# A minibinder against a plant peptide-methionine (R)-S-oxide reductase

The target was peptide-methionine (R)-S-oxide reductase from Mesangiospermae.

Target sequence: MAAAAATGSVQKGEEEWRAVLSPEQFRILRQKGTEYPGTGEYVDFNKEGIYGCAGCKTPLYKSTTKFNAGCGWPAFFDGIPGAITRTVDPDGRRIEINCAACGGHLGHVFKGEGFGTPTDERHCVNSVSLKFSPAEPSL

Starting binder: QEFIERLENGDEEAFEELRRIMVEKGLLNIRKLRAFVRREVREYGRRHGLSEDDVEELIERVQWVLMYVFFPP

Predicted starting complex, target first:
């Protein structure tokens, strides 16, 4: 099973990130941008596997925690242990979630919405911040 | 101009008005906001004689705008 990388284990300068990320990945992961709702690759995506950070490849979410929130972005009720860090936004209203390894912006987590999931949390994540790896067959 | 129309058009004052309503009525999550929007748009549709199909279409457009404004990732 996937394991989270240590916090801060992936450090790159801005020019290094621009060299390995698409412009849209950079805008979202490094500049805290937001993809338009309903446009992301993983909004209506149901395959089994692991969602990693699009920038540093660190495993972030298992497909088993993905659920349909109807919000226009992929939603997860829990991250892989140690994979996600949280920061209260400057205005105090929302809680940003980041890749622990590289600090890449993922989105925000919302609590107490009553979706009936085990955590009662919704990690609302930009698809562009993620890269899916399918579950491999095993013997 | 109707409140629903102002929201659909991206009127910043309408967004601030909605934010105050959301705090007052405890609508600070997407499930409650969506229910509120459905109710308001259906009432708007009745006042303006919209078909059921037109009402559902408007609900969807307004909800997408509001998800982007109030609950983006």

All structures and binding outcomes here were predicted by computation, and none was measured in an assay.

## Helix 4 and the surface around target Trp73

Round 1 paired R19E with M67A. The binder's Arg19, in helix 2, lay near the like charge of target Arg93, while Met67, in helix 4, rested on target Trp73. With these substitutions, predicted association seemed to hold, and the starting design remained the incumbent. Glu19 found no lasting partner, and Ala67 touched target Cys71 and Trp73. A methyl group was apparently enough at 67, and removing the possible repulsion brought no evident benefit.

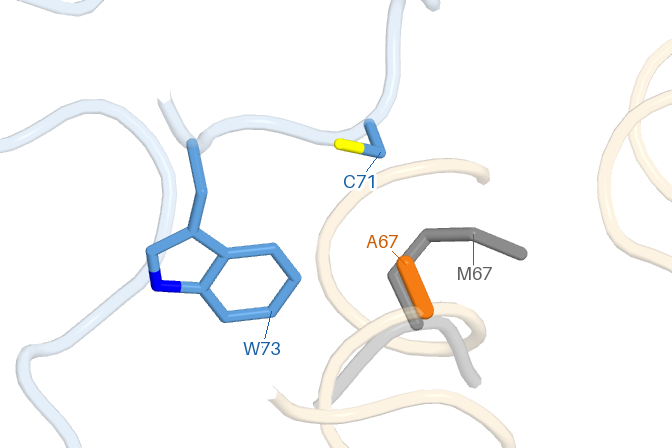
M67A beside target Cys71 and Trp73, with the old side chain gray, the new one orange and target residues blue. Throughout, dashed lines are the polar contacts of just the one model drawn; the description keeps to bonds found in a majority of the models.

Round 2 combined M67A, at the same Trp73 contact, with W64Y. Binder Trp64 had lain across target Pro37, Gly38 and Gly72. The pair boosted predicted affinity and became the incumbent. Tyr64 kept those neighbors and added target Cys71, while Ala67 stayed on Trp73. Binder Ile30 gained a backbone hydrogen bond to target Glu113, and binder Arg34 lost its bond to target Ala69. Given round 1, I suspected the tyrosine, whose smaller ring may have fitted these loops better, though it was never tested alone.

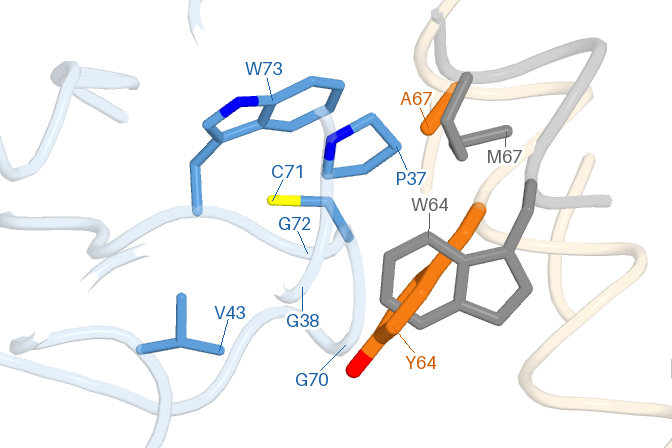
W64Y and M67A with target Pro37, Gly38, Cys71, Gly72 and Trp73.

## Helix 3 and the C-terminal loop

Round 3 made I30V and R31P in helix 3. Ile30 had touched target Cys71, Phe115 and Arg122, besides its backbone bond to Glu113. Arg31 had hydrogen-bonded to the backbone of target Glu113 and Gly114 and leaned on Gly114 and Phe115. My read was a probable large loss in computed affinity. Val30 no longer reached Cys71 or Arg122, and Pro31 touched Glu113 and Phe115 without arginine's bonds. Proline has no hydrogen to donate, but the shorter valine may also have contributed.

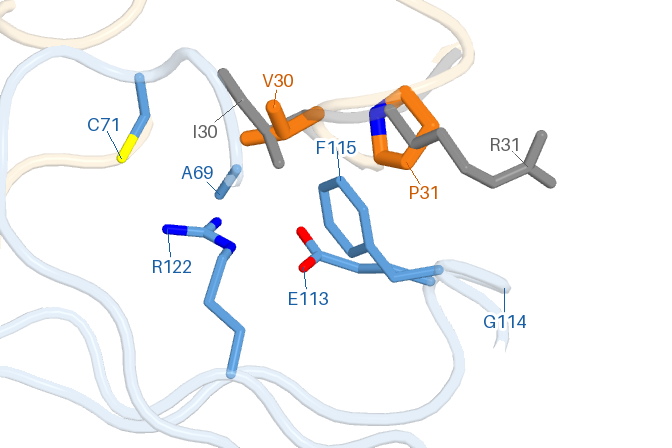
I30V and R31P with target Cys71, Glu113, Gly114, Phe115 and Arg122.

Round 4 introduced R34Q and F71Y. Binder Arg34 had bonded to the backbone of target Gly70, and Phe71, in the C-terminal loop, had sat against target Phe110. With both changes, modelled association improved, and this design became the incumbent. Gln34 bonded to the backbone of both Ala69 and Gly70, and Tyr71 stayed on Phe110, although binder Ile30 lost its bond to Glu113. The glutamine amide, both donor and acceptor, plausibly suited this exposed backbone, but the round could not apportion credit.

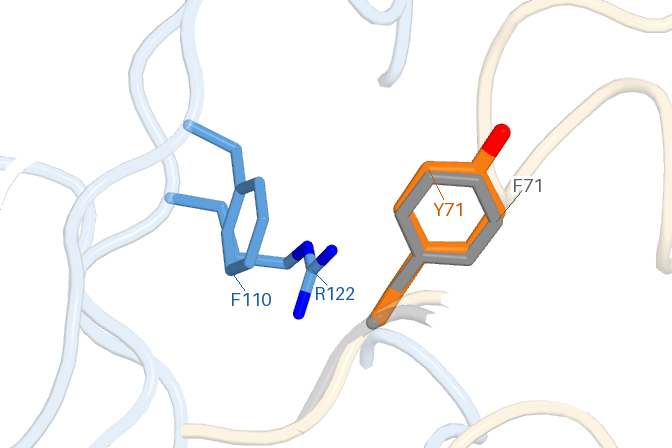
F71Y beside target Phe110 and Arg122.

Round 5 tried R31M and P72A. Arg31 had held the target's Glu113–Phe115 loop, and binder Pro72 had made a backbone hydrogen bond to target Arg94. The substitutions severely compromised predicted affinity. No reliable bound arrangement emerged, so there were no new contacts to read. Methionine could not have supplied arginine's side-chain bonds, and alanine may have loosened a tail that proline had stiffened.

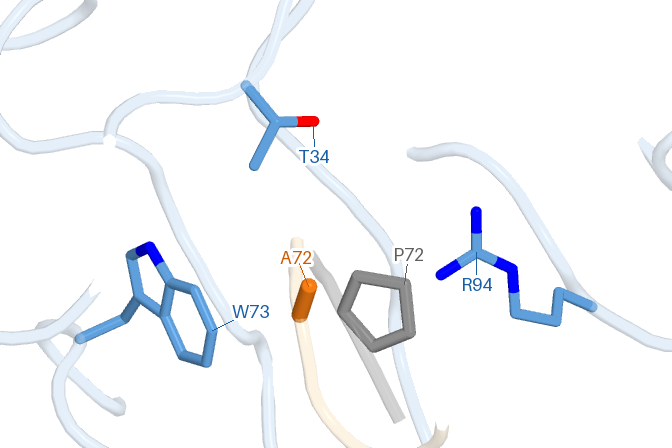
P72A with target Thr34, Trp73 and Arg94.

Round 6 brought Q34T and Y64L. Gln34 had bonded to target Ala69 and Gly70, and Tyr64 had covered target Pro37, Gly38, Cys71 and Gly72. I read the prediction as a steep drop in affinity. The new threonine made no persistent contact, and Leu64 retained only Pro37. Threonine was probably too short, and leucine lacked a flat face to lay over the glycines.

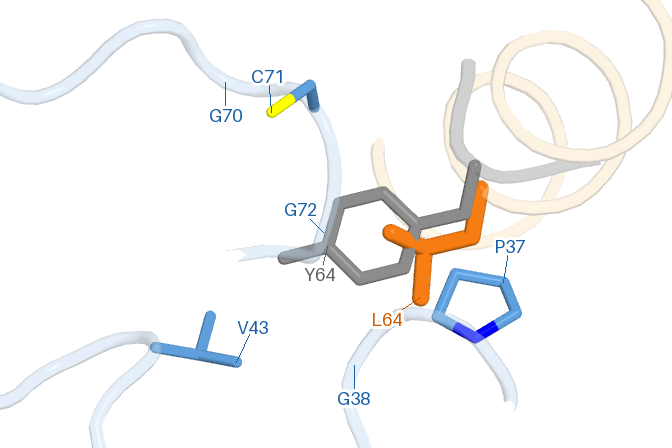
Y64L with target Pro37, Gly38, Cys71 and Gly72.

Round 7 joined I30V to P73N. Ile30 had rested on target Cys71, Phe115 and Arg122. The binder's terminal Pro73 had nestled among target Thr34, Trp73, Cys124 and Asn126, with a backbone bond to His108. With this pair, predicted association deteriorated sharply, and the binder could not be placed with confidence. A flexible, polar asparagine may have been a poor replacement for the compact proline ring, though valine had also featured in round 3's loss.

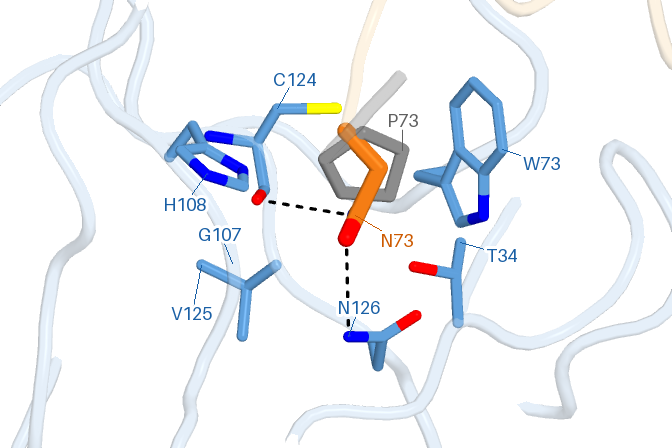
P73N with target Thr34, Trp73, His108, Cys124 and Asn126.

## Helix 3 and the loops at target Ala69 and Glu113

Round 8 tested R31H and Q34I. Both old residues had bonded to target backbone, Arg31 at Glu113 and Gly114, and Gln34 at Ala69 and Gly70. The substitutions heavily compromised expected affinity, leaving no trustworthy model of the complex. Histidine is shorter than arginine and isoleucine has no polar group, so both attachments may have gone together.

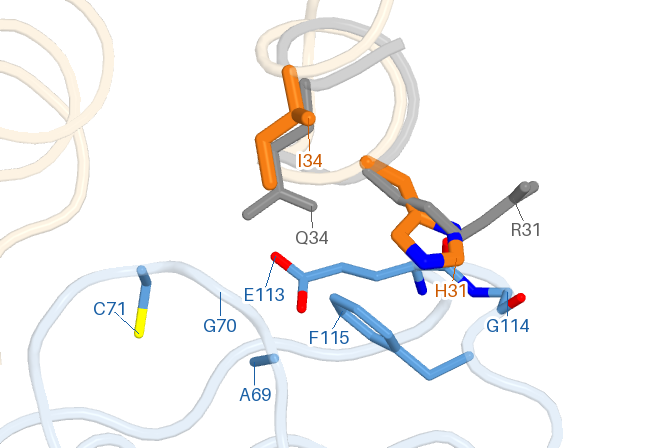
R31H and Q34I with target Ala69, Gly70, Glu113, Gly114 and Phe115.

Round 9 made L28D, I30L and V55T. Only Ile30 had consistently touched the target, at Cys71, Phe115 and Arg122. Leu28 sat in the loop before helix 3, and Val55 in helix 4. My read was a probable gain in computed affinity, and the trio was carried forward in the incumbent. Leu30 gave up Cys71, kept Phe115 and Arg122, and recovered the backbone bond to Glu113. Asp28 and Thr55 stayed off the interface. Leucine may have seated the helix better, but indirect effects of the other two remained possible.

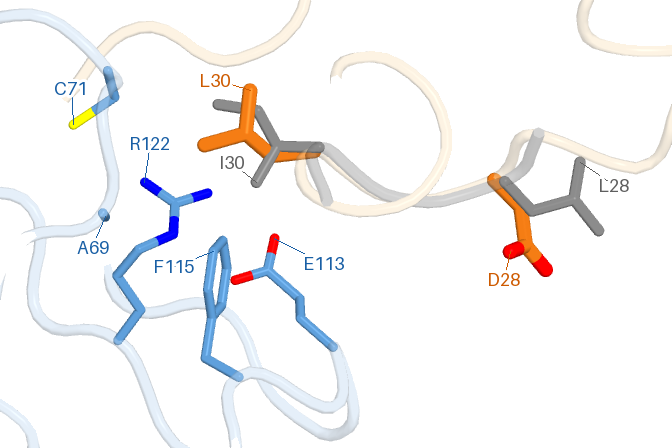
I30L and L28D with target Cys71, Glu113, Phe115 and Arg122.

## The aromatic contacts and their neighbors

Round 10 applied Y64V and Y71M. Tyr64 had spanned target Pro37, Gly38, Cys71 and Gly72, and Tyr71 had met target Phe110. With these substitutions, modelled association deteriorated greatly. Val64 reached only Pro37, and binder Ala67 slipped off target Trp73, while Met71 still touched Phe110. The shrunken footprint echoed Leu64, suggesting that position 64 needed a broad ring, although methionine could have shared the blame.

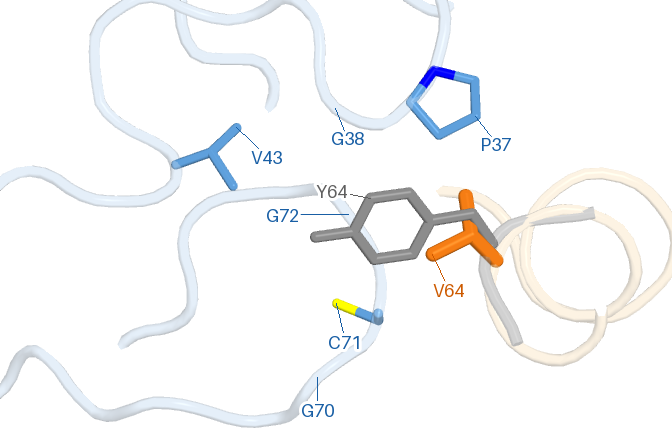
Y64V with target Pro37, Gly38, Cys71 and Gly72.

Round 11 returned to helix 3 with R31I and Q34H, replacing the side chains bonded to the target's Glu113–Gly114 and Ala69–Gly70 backbone. The pair cut predicted affinity drastically. Ile31 still lay on Gly114 and Phe115 but made no hydrogen bonds, and His34 touched and bonded to Gly70 alone. As with Pro31, nonpolar contact seemed insufficient to replace arginine's bonds, though the lost Ala69 bond may have mattered too.

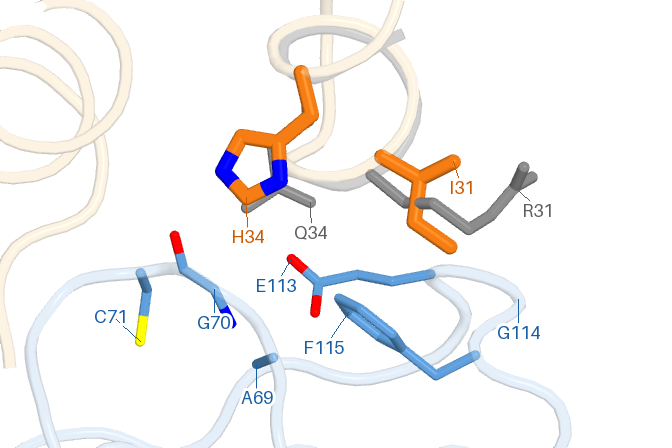
R31I and Q34H with target Ala69, Gly70, Glu113, Gly114 and Phe115.

Round 12 combined G10A, in a loop with no regular target contact, with Y71F, at the ring facing target Phe110. I read the prediction as probably no real difference in affinity, so the incumbent stood. Ala10 remained uninvolved, Phe71 stayed on Phe110, and binder Leu30 picked up target Cys71. The tyrosine hydroxyl looked dispensable, which made Gln34 the likelier source of round 4's gain.

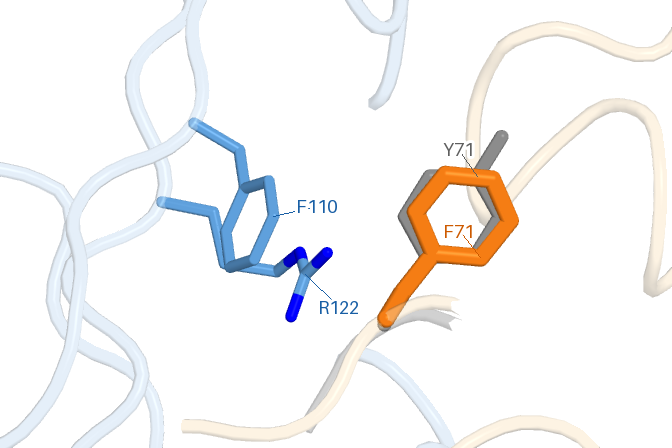
Y71F next to target Phe110 and Arg122.

Round 13 took Y71F, again at the Phe110 contact, with A35M in helix 3, where alanine had had no stable partner. With these changes, computed association seemed to hold, and neither was kept. Met35 found nothing to engage, while Phe71 remained on Phe110. Binder Leu30 again reached target Cys71, and Arg31 traded its bond to Glu113 for simple contact. That particular bond could apparently be spared while the arginine still held Gly114.

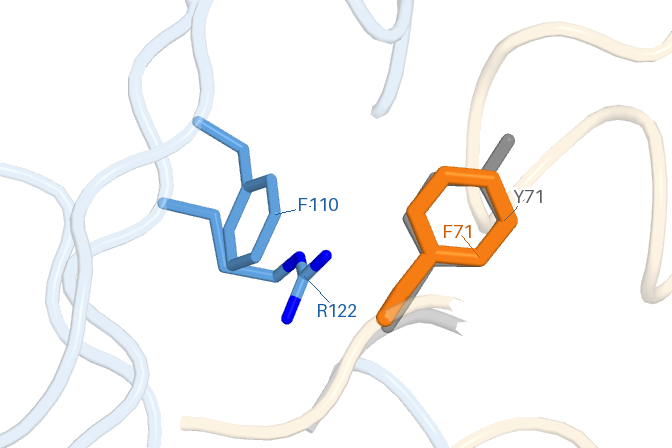
Y71F shown with target Phe110 and Arg122.

Round 14 made L30D, Q34N and Y68Q. Leu30 had engaged target Glu113, Phe115 and Arg122, and Gln34 the Ala69–Gly70 backbone. Tyr68, in helix 4, had lain against target Thr34, Tyr36, Pro37 and Trp73. The substitutions badly compromised predicted affinity, and the binder's position became uncertain. A charge beside Phe115, a shorter amide and a missing aromatic ring were all plausible causes that could not be separated.

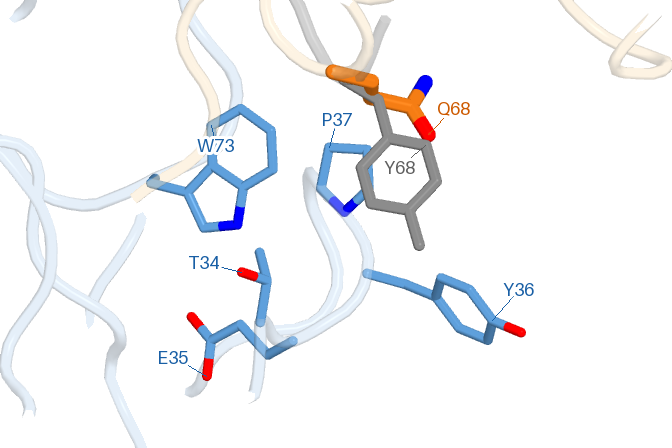
Y68Q with target Thr34, Glu35, Tyr36, Pro37 and Trp73.

## The end of helix 4 and the tail

Round 15 paired A67D with Y71F. Ala67 had touched target Cys71 and Trp73, and Tyr71 had touched target Phe110. My read was a probable loss in modelled affinity, clear but not drastic. Asp67 kept only Trp73, the binder's Phe71 merely grazed Trp73, Phe110 and Arg122, and Leu30 gained Cys71. Since Y71F had been tolerated twice, I suspected the aspartate, whose charge would be costly to bury where methionine and alanine had both fitted.

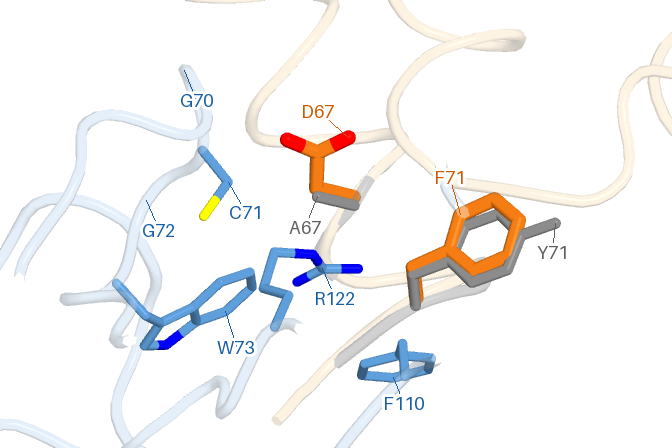
A67D and Y71F with target Cys71, Trp73, Phe110 and Arg122.

Round 16 tried A67S and P72K, where Ala67 had met target Cys71 and Trp73 and Pro72 had bonded through its backbone to target Arg94. With this pair, predicted association fell steeply. Ser67 preserved alanine's contacts, and Lys72 kept the Arg94 bond while adding target Thr34 and Trp73. Binder Pro73, however, switched its backbone bond from His108 to Thr34. Losing proline's rigidity may have shifted the tail, though a polar group at 67 could also have hurt.

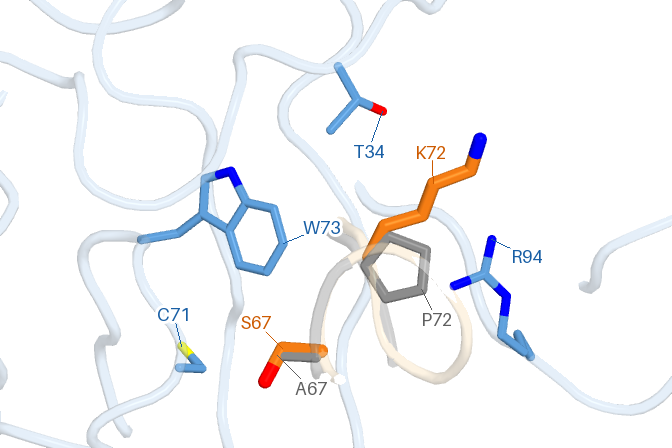
P72K and A67S with target Thr34, Cys71, Trp73 and Arg94.

Round 17 combined L30M, Y71F and P73Q. Leu30 had engaged target Glu113, Phe115 and Arg122, and Tyr71 target Phe110. Pro73 had sat among target Thr34, Trp73, Cys124, Val125 and Asn126, bonded to His108. The substitutions greatly compromised expected affinity. Met30 added Cys71 but lost the Glu113 bond, and Phe71 lost steady contact. Gln73 kept the His108 bond and formed others with Arg94 and Asn126, but left Val125. Those new bonds may have come at the price of the tail's nonpolar fit, though methionine's part remained unresolved.

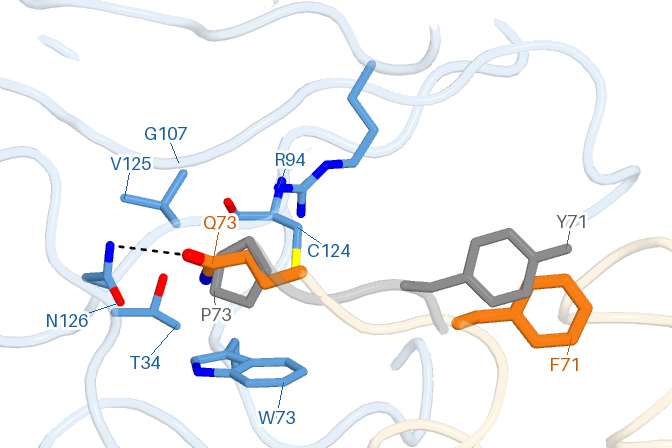
P73Q and Y71F with target Thr34, Trp73, Arg94, Cys124, Val125 and Asn126.

## The whole interface

The best design was the incumbent from round 9, carrying L28D, I30L, R34Q, V55T, W64Y, M67A and F71Y. Its predicted binding was far better than the starting design's, and its interface was modelled with confidence.

Final binder: QEFIERLENGDEEAFEELRRIMVEKGLDNLRKLQAFVRREVREYGRRHGLSEDDTEELIERVQYVLAYVFYPP

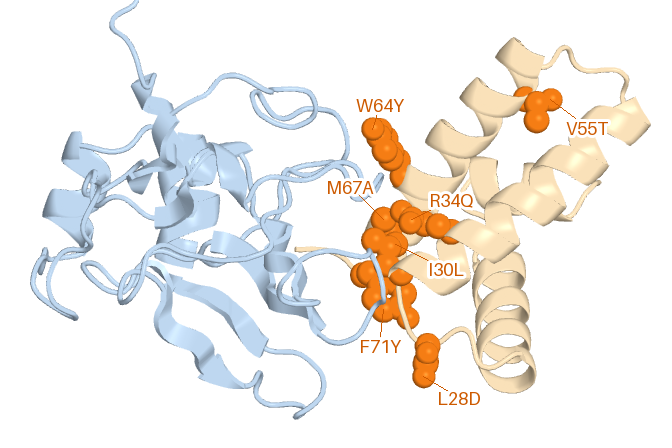
The final complex, with the target pale blue, the binder pale orange and the side chains that differ from the start as orange spheres.

Because substitutions always came in groups, the preferences at individual positions remained inferences. On helix 3, the predictions favored leucine or isoleucine at binder position 30, against target Phe115 and Arg122. They also favored long polar side chains able to reach target backbone: Arg31 for Glu113 and Gly114, and Gln34 for Ala69 and Gly70. Shorter or nonpolar replacements at 31 and 34 appeared only in much poorer designs.

On helix 4, they favored an aromatic ring at 64, preferably tyrosine, over target Pro37 and the nearby glycines. Tyr68 belonged against target Tyr36, Pro37 and Trp73, and position 67 suited a nonpolar residue, with alanine sufficient. In the tail, they favored tyrosine or phenylalanine at 71 against target Phe110, followed by Pro72 and Pro73, with backbone bonds to target Arg94 and His108. The predictions argued against aliphatic residues at 64, charge or polarity at 67, and replacing either terminal proline, even when the replacement offered extra contacts.